User: The target is serine acetyltransferase from Pseudomonadota: MSFIALRRGVWRYNMPRILHITRTLLIGRASARISLLVTLMQEARRRRYSLLARWCASRLERYGNYISPHAKIGRRLKLPHPTSIVIGEGVIIGDDVTIYQNVTLGGRVLGDWKKGNYPEIAENTVIFAGAVIVGKVRIGRNCVVGANSVVTANIPDNATAVGAPARIIKIKAEAQKET

The starting design is a 94-residue minibinder: GLDDAVREFLDDLEDIADPVEGAFLVLYFVRDLALREAEDDDELREEIRERFREFLPEYARYVAALADEELRRRWERRARRDPGAAFLYRLFFE

Where do they meet?

Model: Two binder helices lie against a helical, largely hydrophobic target surface bordered by arginines. The first reaches target I21, Y49, W55 and R59, while the second follows target M15, I18, T22 and L26. All structures and binding effects here are computed and would need confirming by experiment.

User: The first trial is E37Q/Y59F. Binder E37 has no steady contact, while Y59, on the second helix, rests against target I18 and hydrogen-bonds to T22. Could the pair boost affinity?

Model: No, it is predicted to reduce binding, and no reliable pose emerges. Phenylalanine lacks the hydroxyl that bonds to target T22, a plausible cost, though E37Q could also contribute.

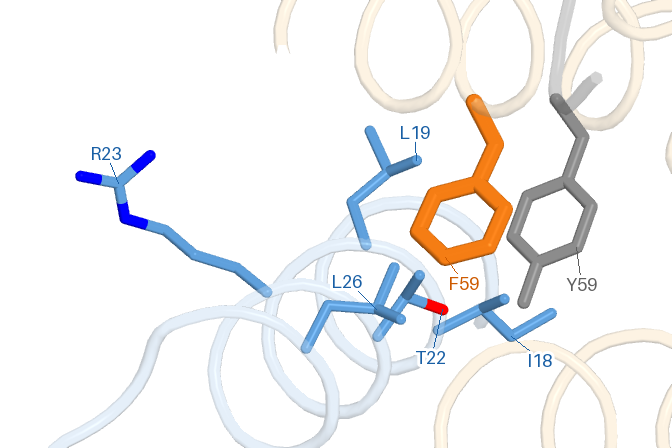
Y59F is overlaid on the earlier pose, with the old side chain gray, the new one orange, and target residues including I18 and T22 blue. Dashes in these pictures mark polar contacts in a single prediction; the discussion ignores those that don't recur across predictions.

User: Binder F29, on the first helix, sits among target A44, R47, Y49 and L52. Does F29L improve complementarity?

Model: No, predicted binding worsens, and the binder's placement becomes uncertain. Leucine is still hydrophobic, but probably cannot fill this recess as the broad ring does.

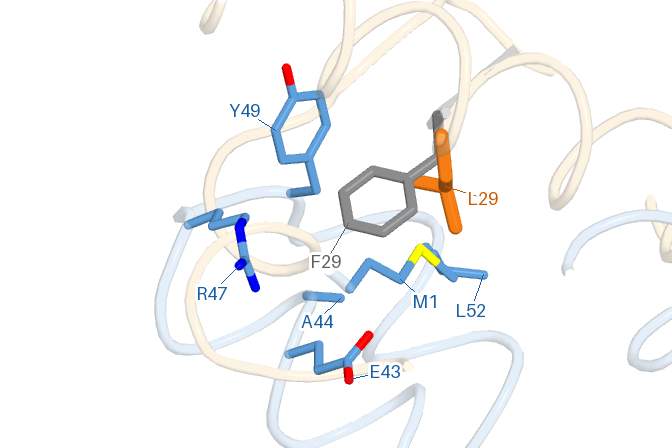
F29L is overlaid near target A44, R47, Y49 and L52.

User: Binder F52, on the second helix, only grazes target W11. Is F52E harmful or helpful?

Model: Harmful, by prediction, with no dependable pose to inspect. A charge may be poorly tolerated in these hydrophobic surroundings, or the ring may support the binder's own fold.

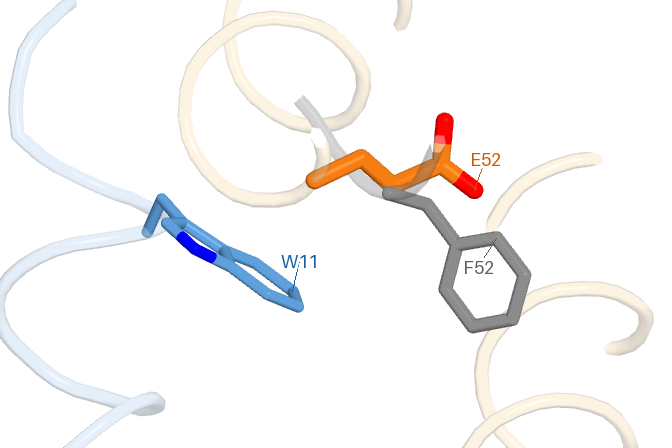
F52E is overlaid beside target W11.

User: On the binder's first helix, V20 brushes target L26, V26 meets target I21, and R36 hydrogen-bonds to target Y49 and the R47 backbone. Does V20I/V26A/R36H favour binding or disfavour it?

Model: It is predicted to disfavour it, and the new contacts are unresolved. Alanine may leave a gap, and histidine may fall short of arginine's partners, but the three effects cannot be separated.

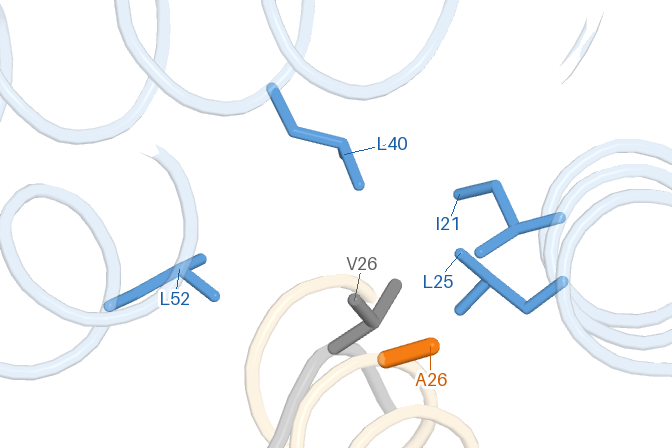
V26A is shown with target I21, L25, L40 and L52.

User: Back to binder Y59, which contacts target I18 and T22. Does the Y59I variant hold on more tightly?

Model: Seemingly not; its modelled grip loosens, leaving no clear pose. Isoleucine removes both ring and hydroxyl, which suggests that hydrophobicity alone is insufficient here.

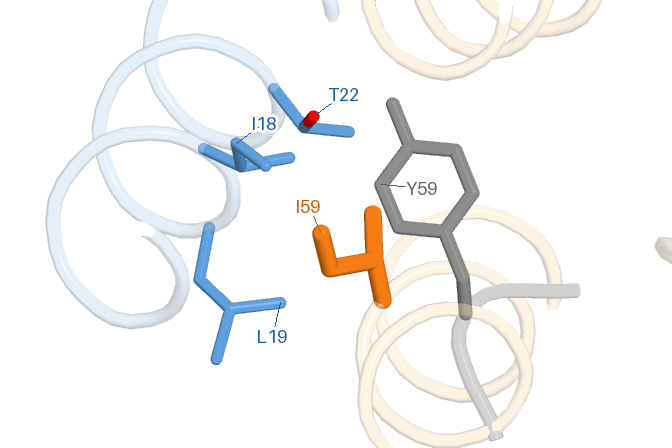
Y59I is overlaid near target I18, L19 and T22.

User: Binder A38, on the first helix, makes no lasting target contact. Which way does affinity move with A38R?

Model: Downward, in the prediction. No trustworthy pose results, and the earlier contacts do not explain the loss. The starting design remains the current lead.

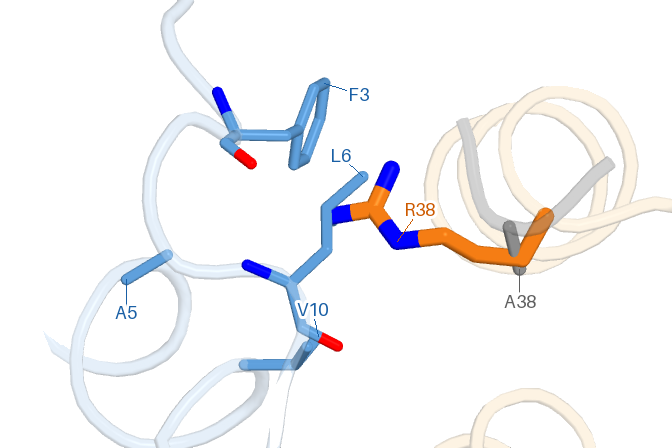
A38R is overlaid near target F3, L6 and V10.

User: Binder D18, V20 and A34, all on the first helix, lightly touch target W55, L26 and V10, respectively. Could D18R/V20A/A34E boost affinity?

Model: Yes, it is expected to boost binding, and this becomes the current lead. The pose shifts: binder E34 lies against target W11 and hydrogen-bonds to its backbone, binder P19 gains target L25, and binder A20 still skims target L26. Less favourably, binder R18 and R74 approach the like charges of target R59 and R33. The new bond and seating may outweigh that repulsion, but no single change can take the credit.

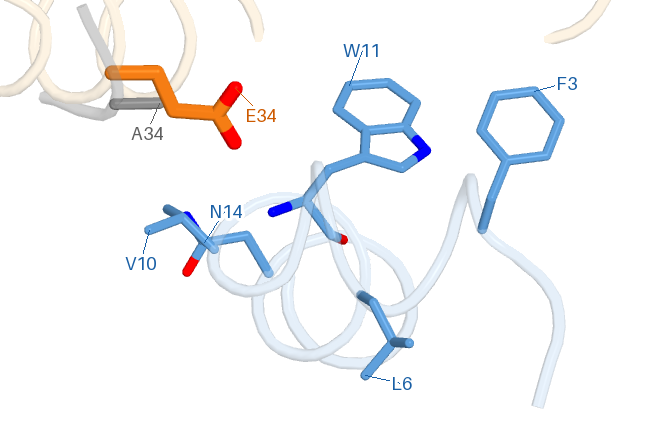
A34E is shown with target V10, W11 and N14.

User: On the second helix, binder R51 now presses against the like-charged target R8, and binder F52 against target W11. Does R51E/F52Y improve complementarity?

Model: Yes, computed binding improves, and both changes join the current lead. Binder E51 forms a salt bridge with target R12, and binder Y52 meets target R12 and M15. Binder F55 gains target L19, while E34 loses its packing against target W11. Turning repulsion into attraction is a plausible explanation, though this trial does not isolate it.

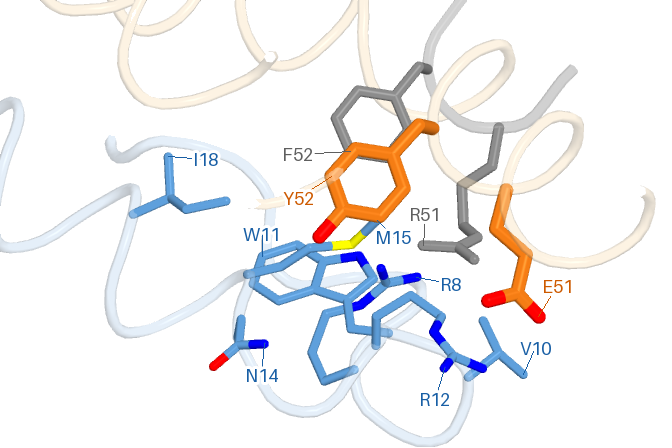
R51E/F52Y is shown with target R8, W11, R12 and M15.

User: Binder E21 just reaches target W55, and binder V63 skims target T22 and L26. Is E21I/V63M harmful or helpful?

Model: Neither; the prediction is roughly neutral, so the current lead stays. Binder I21 remains marginal, M63 settles against target T22 and L26, and binder R18 moves its packing from target R59 to the equally positive R62. The extra hydrophobic contact apparently brings little net benefit.

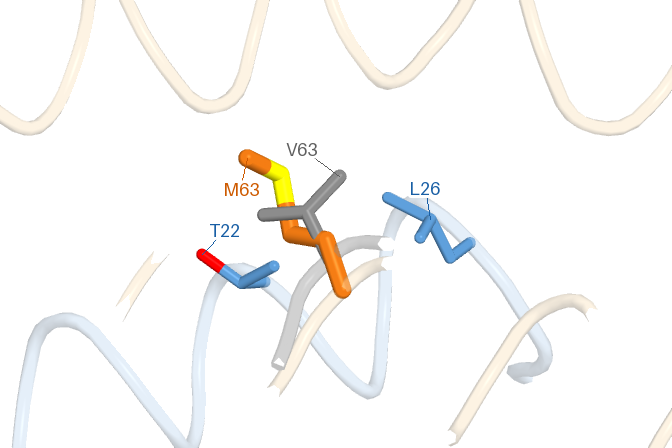
V63M is shown with target T22 and L26.

User: Binder E70, on the second helix, has only glancing contact with target L26, I27 and R33. Does E70I favour binding or disfavour it?

Model: Neither, it seems from the prediction, and it is not kept. Binder I70 nestles against target L26 and I27, but binder F55, Y59 and L66 lose packing against target L19, T22 and I27, respectively. The gains and losses may cancel.

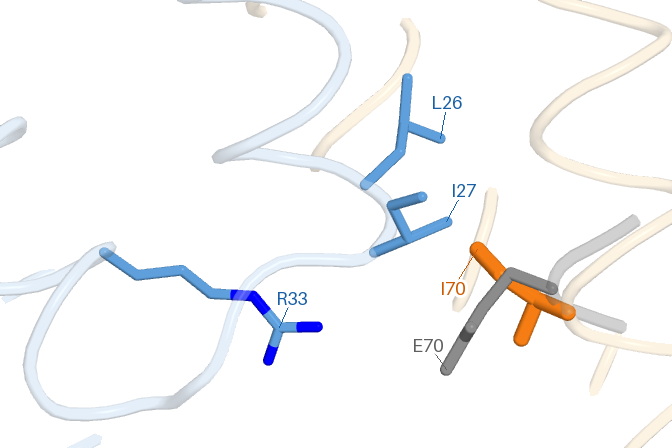
E70I is shown with target L26, I27 and R33.

User: Binder V26 fits against target I21 and L40, while binder Y59 covers target I18, L19 and T22, hydrogen-bonding to the last. Does the V26L/Y59I variant hold on more tightly?

Model: Seemingly not; its predicted grip loosens greatly, and no convincing pose remains. Y59I was already unfavourable alone, so it probably contributes. The larger leucine may also crowd a space that suits valine.

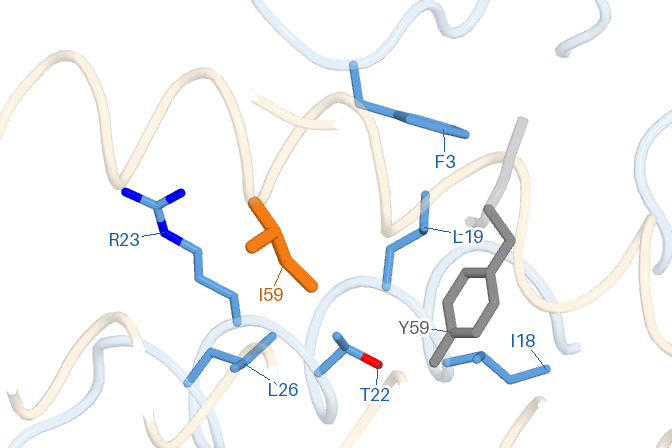
Y59I is overlaid among target I18, L19, T22 and L26.

User: Binder P19, on the first helix, contacts target L25, L26 and R59. Which way does affinity move with P19D?

Model: Upward, by a large predicted margin, making this the current lead. Binder D19 keeps contact with target L26 and forms salt bridges with both R33 and R59. Binder D15 gains a backbone hydrogen bond to target R59 and contact with R62, while binder E70 pairs with target R33. Aspartate probably succeeds by placing a negative charge between two arginines, and removing proline may also let the helix settle.

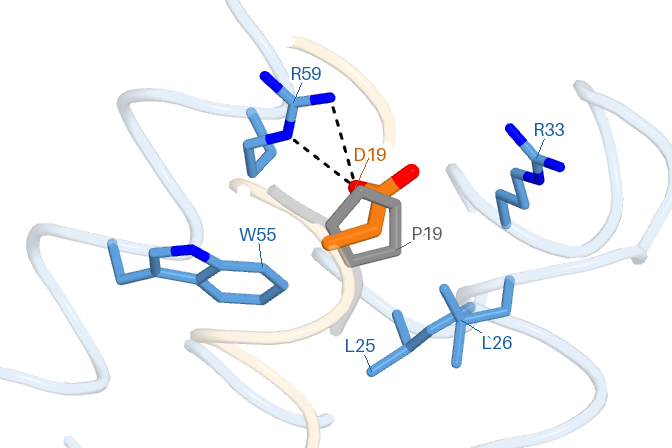
P19D is shown with target L26, R33 and R59.

User: On the binder's second helix, E54 forms a salt bridge with target R7, F55 lies against target W11, M15 and L19, and A67 grazes target L26. Could E54M/F55Y/A67G boost affinity?

Model: No, it is predicted to reduce binding sharply, and the complex cannot be placed reliably. Methionine forfeits the salt bridge, tyrosine brings a hydroxyl into a hydrophobic patch, and glycine can destabilise a helix. Any of these could be responsible.

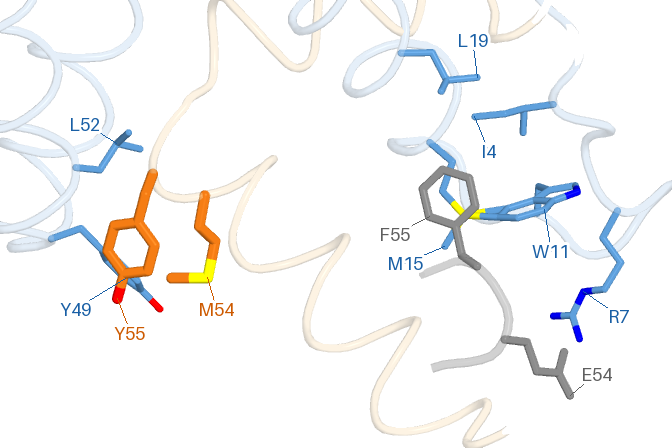
E54M/F55Y is overlaid near target R7, W11, M15 and L19.

User: Binder V63 still brushes target T22 and L26, and binder E70 now pairs with target R33. Does V63L/E70F improve complementarity?

Model: No, predicted binding is about unchanged, and the current lead stands. Binder L63 remains peripheral, and F70 only skims target L26 and I27. Target R33 loses its bridges to binder positions 19 and 70, and binder D15 and A23 also lose contacts. A new bridge from binder E69 to target R23 may partly compensate.

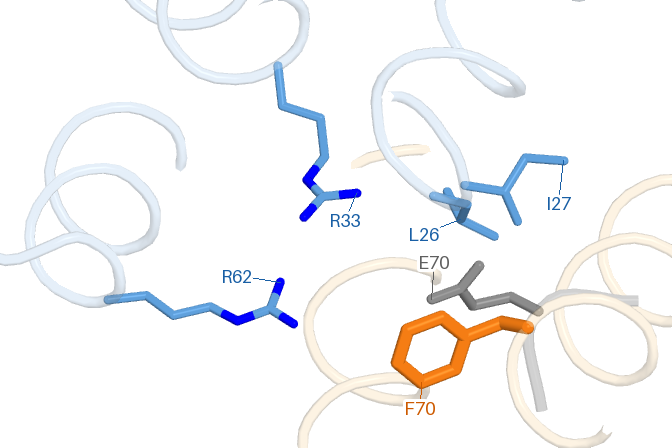
E70F is shown with target L26, I27 and R33.

User: Binder Y52 now rests on target M15 and I18, while binder E76 has no steady contact. Is Y52F/E76R harmful or helpful?

Model: Neither; it is computed to be roughly neutral and is not carried forward. Binder F52 meets target W11, and R76 stays clear of the target. Binder E21, L27 and V30 gain packing, while F29 loses target E43. The hydroxyl at position 52 looks dispensable, hinting that R51E mattered more in the earlier pair.

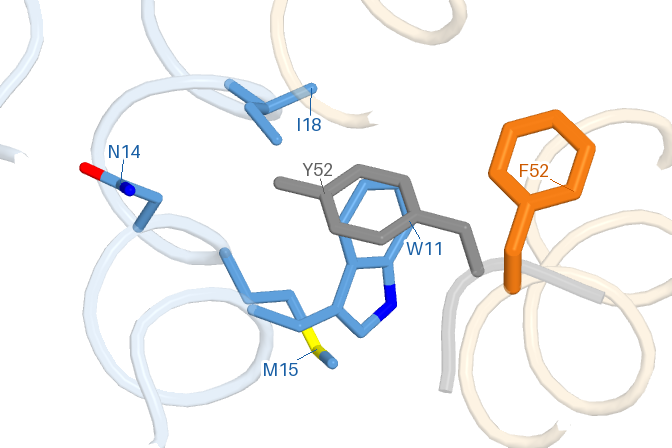
Y52F is shown with target W11, M15 and I18.

User: Which design comes out best overall?

Model: The one carrying D18R/P19D/V20A/A34E/R51E/F52Y has a confidently modelled interface and is predicted to bind far better than the start: GLDDAVREFLDDLEDIARDAEGAFLVLYFVRDLELREAEDDDELREEIREEYREFLPEYARYVAALADEELRRRWERRARRDPGAAFLYRLFFE

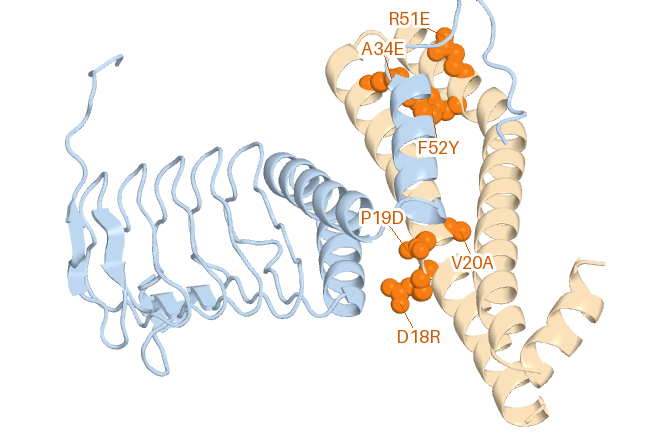
The whole final complex shows the target in pale blue, the binder in pale orange, and side chains changed from the start as orange spheres.

User: What does this target want from a binder?

Model: The predictions favour a closely fitted hydrophobic centre with acidic residues facing the surrounding arginines. On the binder, that means valine at 26, phenylalanine at 29 and 55, an aromatic ring at 52, and tyrosine at 59 to bond with target T22. Binder Y62 and L66 extend the packing, though neither is varied, and the evidence for V26 and F55 comes from combined changes.

The clearest predicted gain is binder D19, between target R33 and R59. Binder D15 adds bridges to target R59 and R62, and binder E51 and E54 both end up paired with target R7.

The predictions argue against replacing the rings at binder 29 or 59 with aliphatic side chains, or placing glutamate at 52 or arginine at 38. Extra hydrophobic bulk at 21, 63 and 70 brings no expected gain in the variants tried.